Editing a minibinder against RNA pyrophosphohydrolase

The starting design was a 64-residue minibinder that laid its first helix across strands and loops of the target, RNA pyrophosphohydrolase, while its second helix met loops on either side. The structures and changes in binding described here were all computed, not measured.

Target sequence: MSKHKGPVDPESLPYRPCVGLMVLNKAGLVWAGRRIVIPGDEMDGATQLWQMPQGGIDKGEEPLEAAIRELYEETGMKSVSLLEEASDWINYDLPPHLVGQALKGKYRGQTQKWFAYRFEGDESEIAINPPPGGHTAEFDRWEWKPMVKLPELIVPFKRKVYEEVVAAFRHLVA

Starting binder: NEEERERRLRRLMDNLEELELFLAMLREEYEENGGEDPEFFQKYFDKFEEKIEDVERMIDEFEQ

Predicted complex (target, then binder):
Amino acid sequence: MSKHKGPVDPESLPYRPCVGLMVLNKAGLVWAGRRIVIPGDEMDGATQLWQMPQGGIDKGEEPLEAAIRELYEETGMKSVSLLEEASDWINYDLPPHLVGQALKGKYRGQTQKWFAYRFEGDESEIAINPPPGGHTAEFDRWEWKPMVKLPELIVPFKRKVYEEVVAAFRHLVA
Amino acid sequence: NEEERERRLRRLMDNLEELELFLAMLREEYEENGGEDPEFFQKYFDKFEEKIEDVERMIDEFEQ
């Protein structure tokens, strides 16, 4: 089936509902995973993207349910305690030239509900490649990183979203 | 079943977004460097485009 051509008015398309998760350790560092984009190839070594766990909300699923599910599916983490749910949804708009092309032309971007958790388990619980339950690996490496570094590590099109998330949760780190 | 179908569709859409944003980033890098190393960049453009088409095809099959 051929792709649609021509620009689409972004206002005519909905946002895709998603969740995002900021997971803090006891030192106040944030869990970040290095994305597996195309397995087996190295992109000249200079472009590596790190992100917090995130993903879409299933039909009929509450955001908190989706957050717990996504965290487990991507990282194996279950031993967490909820610190805070962000008060507002954060919108991410697709770059204008991708509207009507990306995501099958169905969405203008994402609307994201963010949750901050504390990791309470042993680091041996963390499993990413492969993750538990037969899920497809999202990450090939993980690290605890300073919260303020994350906006510089995510794909540039999502930098503003990460800045908003940091602004919402930085009070959780003394 | 319907729940598993919805879960797989969700994951395909998550994957599609990541591929598309990465490709868009690479295209901007190529433009910003003045089109230098065209064979290097075209190799990766081709790989991402092929994978995107594959994921789109899988989504089409689930939505039939």

On helix 1, the binder's Arg10, Arg11, Asp14, Glu17 and Glu18 formed salt bridges, and Leu21, Phe22 and Met25 covered a largely hydrophobic surface. Helix 2 reached the target's Asp41 on one flank and its Lys104 and Lys106 on the other. Each variant was made from the best binder so far, the incumbent.

1. Met13→Tyr replaced a helix 1 residue that lay against the target's Leu103 and Tyr107. The predicted complex was tighter than with the starting design, and this variant became the incumbent. Tyrosine kept both neighbours and also reached the target's Arg16, Lys104 and Lys106. The larger ring probably filled the site better, outweighing some packing lost elsewhere.

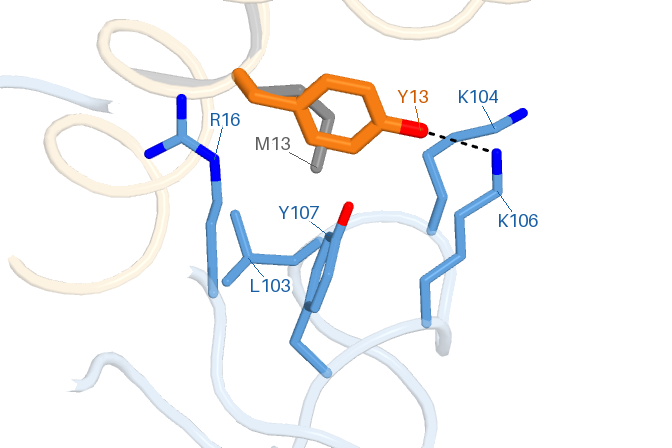
Met13→Tyr, with the old side chain in gray, the new one in orange, and target residues Arg16, Leu103, Lys104, Lys106 and Tyr107 in blue. In every panel, a dashed line is a polar contact in that particular model; the discussion ignores those that don't recur across predictions.

2. Arg11→Thr shortened a helix 1 side chain that, in the incumbent, rested on the target's His135. The edit seemed not to matter for predicted binding and was not kept. Threonine had no lasting partner, suggesting that the histidine contact was worth little.

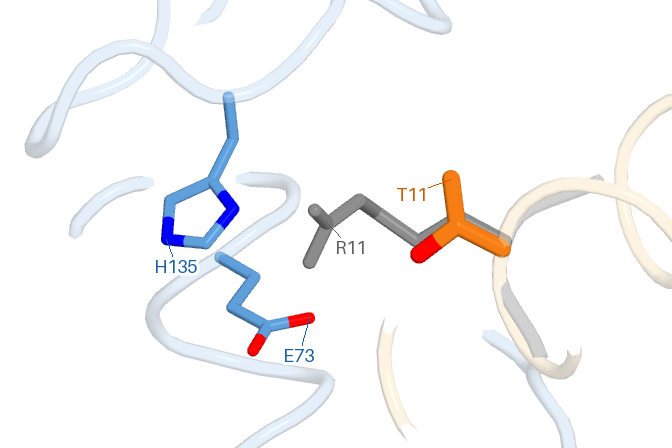
Arg11→Thr beside the target's Glu73 and His135.

3. Phe22→Met removed a helix 1 ring nestled among the target's Val37, Met43 and Leu49. Here the edit lowered predicted binding, and the incumbent stood. Methionine held the valine and leucine but lost Met43; a flexible chain probably covered this hydrophobic patch less well than a broad ring.

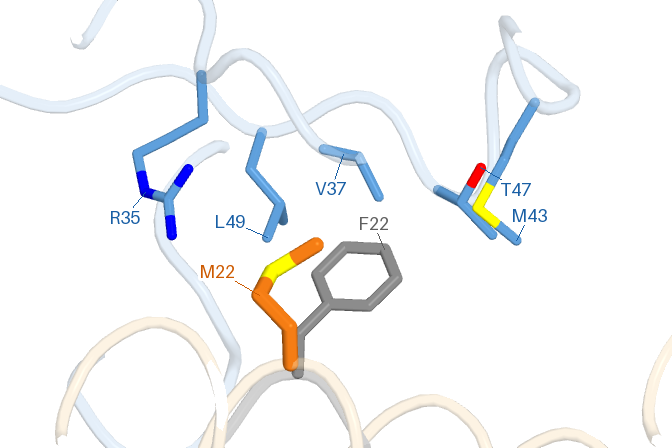
Phe22→Met among the target's Val37, Met43 and Leu49.

4. Phe22→Met was next paired with Asp37→Asn, at a binder loop position with no persistent target contact. This variant was predicted to bind far worse. Met22 now touched the target's Arg35 and Leu49, while Asn37 stayed free. The binder's Arg11 gained salt bridges, but its Glu17 and Leu21 lost the target's Lys158, and its Tyr13 lost the target's Tyr107. Local contacts did not explain why adding the loop edit deepened the loss.

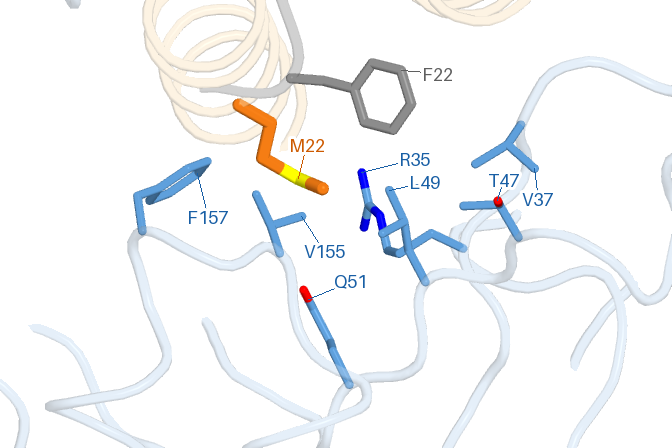
Phe22→Met with the target's Arg35, Val37, Leu49 and nearby residues.

5. Phe45→Ile altered a helix 2 residue that did not engage the target. The variant was expected to bind about as well as the incumbent, which stayed. Isoleucine found no partner either, consistent with a position outside the interface.

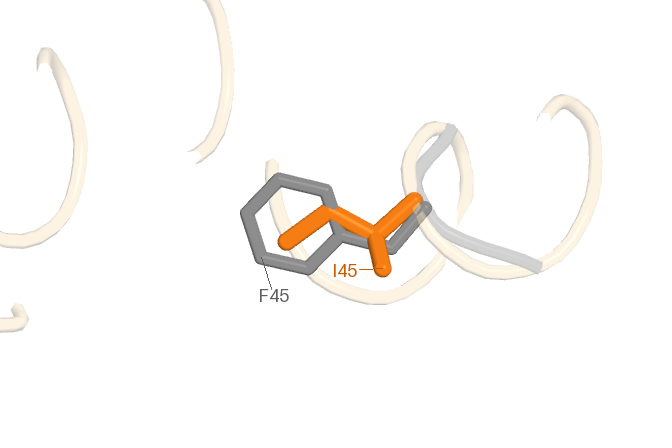
Phe45→Ile, with no target residue near enough to draw.

6. Arg10→Gln changed a helix 1 residue that bridged to the target's Asp58, Glu70 and Glu73 and lay against its Gly56 and Arg69. The modelled complex was far looser than the incumbent's. Glutamine hydrogen-bonded to the target's Arg16, but the salt bridges vanished, and the binder's Asp14 lost hold of the target's Gly55 and Gly56. Both losses may have contributed, despite a new bridge from the binder's Arg7 to the target's Asp58.

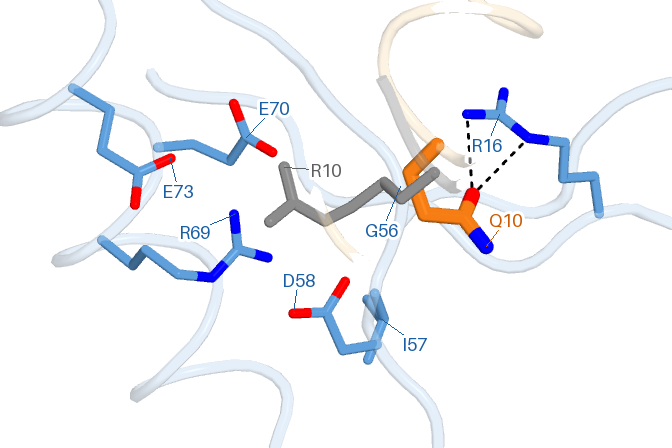
Arg10→Gln with the target's Arg16, Asp58, Glu70 and Glu73.

7. Arg11→Glu came with Phe48→Leu. The arginine had touched the target's His135, and the helix 2 phenylalanine its Val37 and Ile38. The pair seemed to make no difference to computed binding and was dropped. Glu11 hydrogen-bonded to the histidine but approached the target's like-charged Glu73, and Leu48 kept only Ile38. A smaller hydrophobic residue appeared tolerable at 48, at least in this pairing.

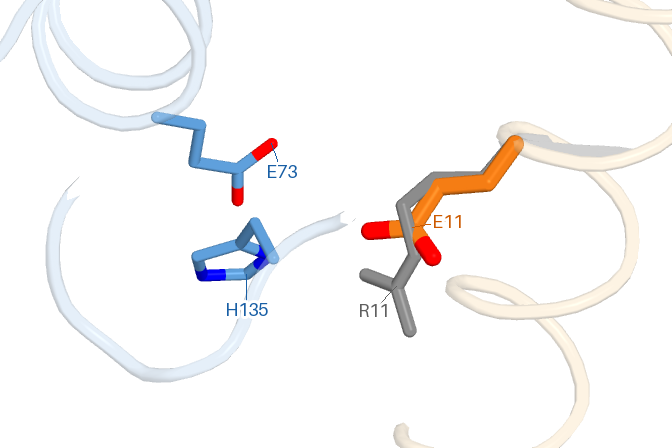
Arg11→Glu near the target's Glu73 and His135.

8. Glu29→Asp shortened a helix 1 residue hydrogen-bonded to the target's Thr47, and Phe48→Gly removed the ring lying on its Val37 and Ile38. Here predicted binding fell sharply. Asp29 lost the bond, Gly48 only grazed Ile38, and the binder's Glu56 left the target's Lys104. Lost packing and a helix loosened by glycine were plausible causes, though neither edit was tested alone.

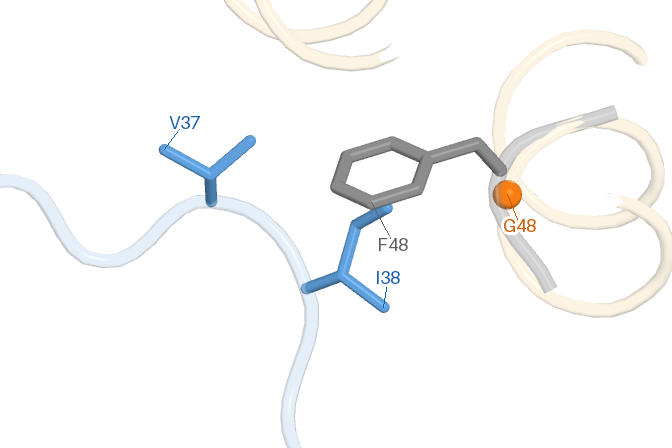
Phe48→Gly opposite the target's Val37 and Ile38.

9. Leu26→Gly stripped a helix 1 side chain that leaned on the target's Met43. The upshot was a variant predicted to bind worse. Glycine made no replacement contact, and probably cost both hydrophobic burial and helix stability.

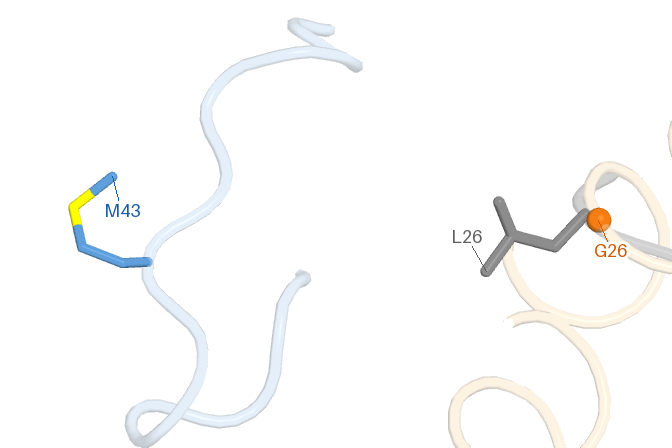
Leu26→Gly beside the target's Met43.

10. Arg10→Pro and Glu18→Leu replaced the arginine facing the target's acidic cluster and a helix 1 glutamate bridging to its Arg35 and Lys158. The variant was expected to bind about as tightly as the incumbent and was not adopted. Those salt bridges disappeared, but Pro10 kept the backbone hydrogen bond to the target's Arg16 and the contact with its Gly56. Leu18 lay against the target's Arg35 and Val37, and the binder's Glu17 gained a bridge to Arg16. These gains may have compensated; in this combination, the charge at 10 seemed dispensable.

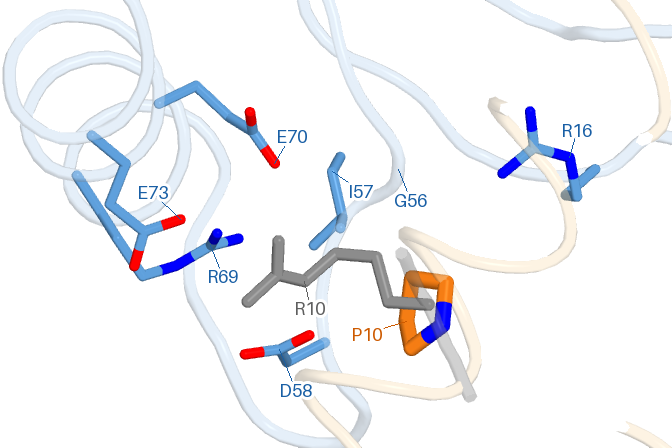
Arg10→Pro with the target's Arg16, Gly56, Asp58, Glu70 and Glu73.

11. Arg11→Tyr and Leu26→Tyr put rings where the binder had touched the target's His135 and Met43, respectively. The predicted complex was about as tight as the incumbent's, so neither edit was kept. Tyr11 moved to the target's Thr136, while Tyr26 held Met43. Both positions apparently had room for bulk, with no net benefit.

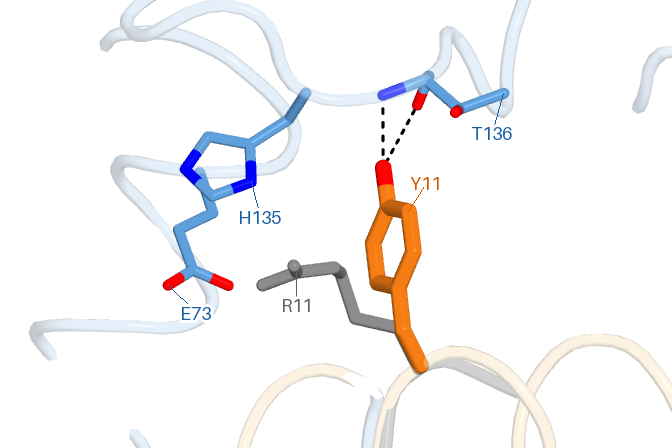
Arg11→Tyr near the target's Glu73, His135 and Thr136.

12. Glu20→Leu was combined with Glu63→Gln. On helix 1, Glu20 had touched the target's Ala102 and hydrogen-bonded to its Leu103 backbone; on helix 2, Glu63 had paired with its Lys106. The edits seemed to hurt predicted binding badly. The binder could no longer be placed reliably, so there were no new contacts to read. Leucine's side chain cannot hydrogen-bond and glutamine cannot form a salt bridge, so either edit might have been responsible.

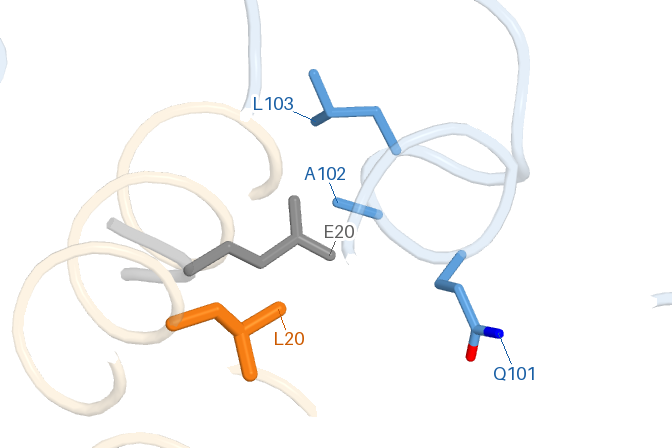
Glu20→Leu beside the target's Gln101, Ala102 and Leu103.

13. Arg7→Glu reversed a helix 1 charge that skimmed the target's Asp58 and Glu73, and Lys47→Gly removed the helix 2 partner of its Asp41. Here computed binding dropped steeply, and the binder sat differently. Glu7 lay near the target's Glu73, and Gly47 just brushed its Val37. Repulsion, the missing salt bridge and a more flexible helix could each have contributed.

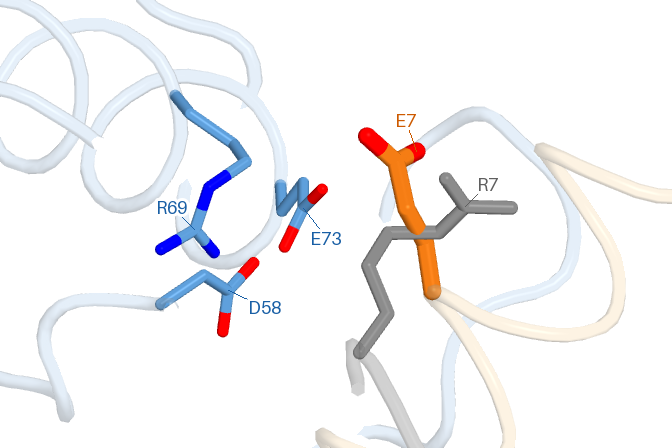
Arg7→Glu with the target's Asp58, Arg69 and Glu73.

14. Leu16→Tyr enlarged a helix 1 residue that rested on the target's Leu103. The prediction for this variant was much worse binding. No dependable placement emerged, leaving the cause uncertain, though the ring may have been too bulky beside that loop.

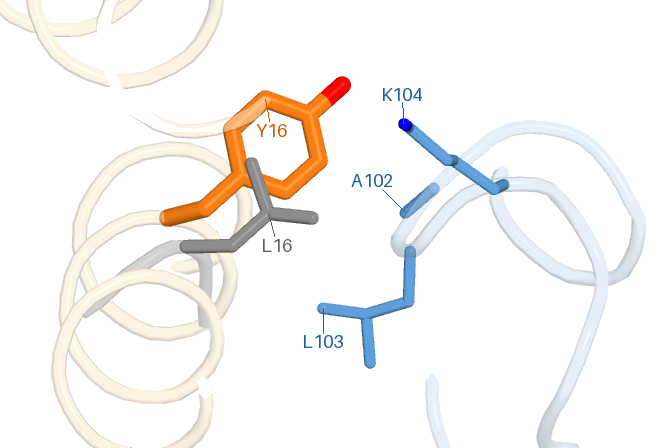
Leu16→Tyr next to the target's Ala102, Leu103 and Lys104.

15. Asp14→Gln changed the helix 1 residue that bridged to the target's Arg16, touched its Gly55 and hydrogen-bonded to its Gly56 backbone. The variant was expected to bind far less tightly than the incumbent. Again the binder's position was uncertain. A longer, neutral side chain probably could not reproduce the aspartate's close polar fit.

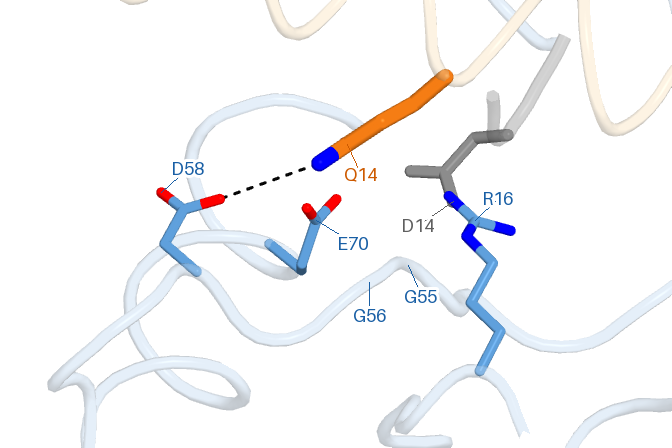
Asp14→Gln with the target's Arg16, Gly55, Gly56 and Glu70.

16. Glu17→Leu came with Lys43→Arg. On helix 1, Glu17 had touched the target's Leu103, hydrogen-bonded to its Gln110 and bridged to its Lys158; Lys43, on helix 2, had no regular partner. The predicted complex was far tighter, and this variant became the incumbent. Leu17 lay against Leu103 and Gln110 without the polar bonds, while Arg43 only grazed the target's Asp41. Leucine may have been cheaper to bury than a carboxylate, but the edits were not tested separately.

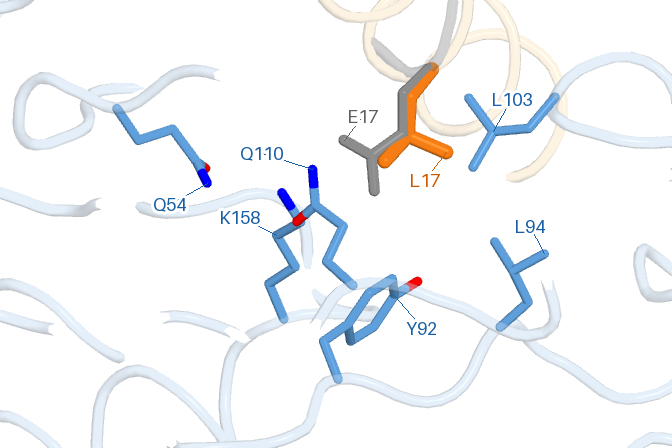
Glu17→Leu among the target's Tyr92, Leu94, Leu103, Gln110 and Lys158.

17. Arg11→Glu was tried alone on the new incumbent, where the arginine scarcely reached the target's His135. It seemed not to affect predicted binding and was not kept. Glutamate again hydrogen-bonded to that histidine while nearing the target's Glu73; the effects may have cancelled, or both been small.

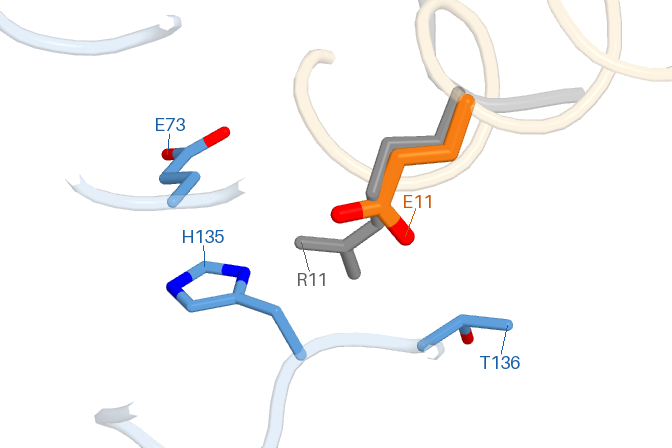
Arg11→Glu with the target's Glu73, His135 and Thr136.

The best design was variant 16, carrying Met13→Tyr, Glu17→Leu and Lys43→Arg. It was predicted to bind far better than the start, with a confidently modelled interface in which the binder's Tyr13 hydrogen-bonded to the target's Lys106.

Final binder: NEEERERRLRRLYDNLLELELFLAMLREEYEENGGEDPEFFQRYFDKFEEKIEDVERMIDEFEQ

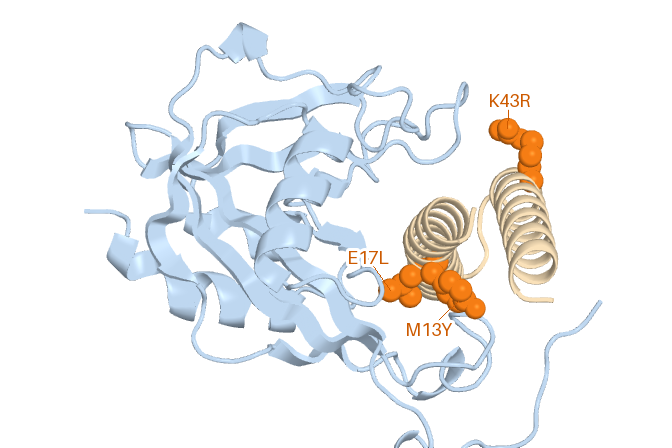
The final complex, with the target in pale blue, the binder in pale orange and the side chains that differ from the start as orange spheres.

The predictions favored an interface carried mainly by helix 1. At its polar end they favored Asp14 against the target's Arg16 and Gly56, and Arg10 facing the acidic cluster, although proline there was tolerated alongside Leu18. Around the target's Leu103 they favored a binder with Tyr13, Leu16 and, on the evidence of paired edits, Leu17 and Glu20. Farther along, they preferred phenylalanine to methionine at 22 and a substantial side chain at 26. The binder's Leu21 and Met25 also made hydrophobic contacts but were never varied.

On helix 2, the favored designs kept Lys47 and Glu63 opposite complementary charges and a hydrophobic residue at 48, though these were only tested in pairs. Binder positions 11 and 45 tolerated the changes tried. The predictions argued against glycine at helical contact positions, glutamine at 10 or 14, tyrosine at 16 and, less certainly, an acid at 7 beside the target's acidic cluster.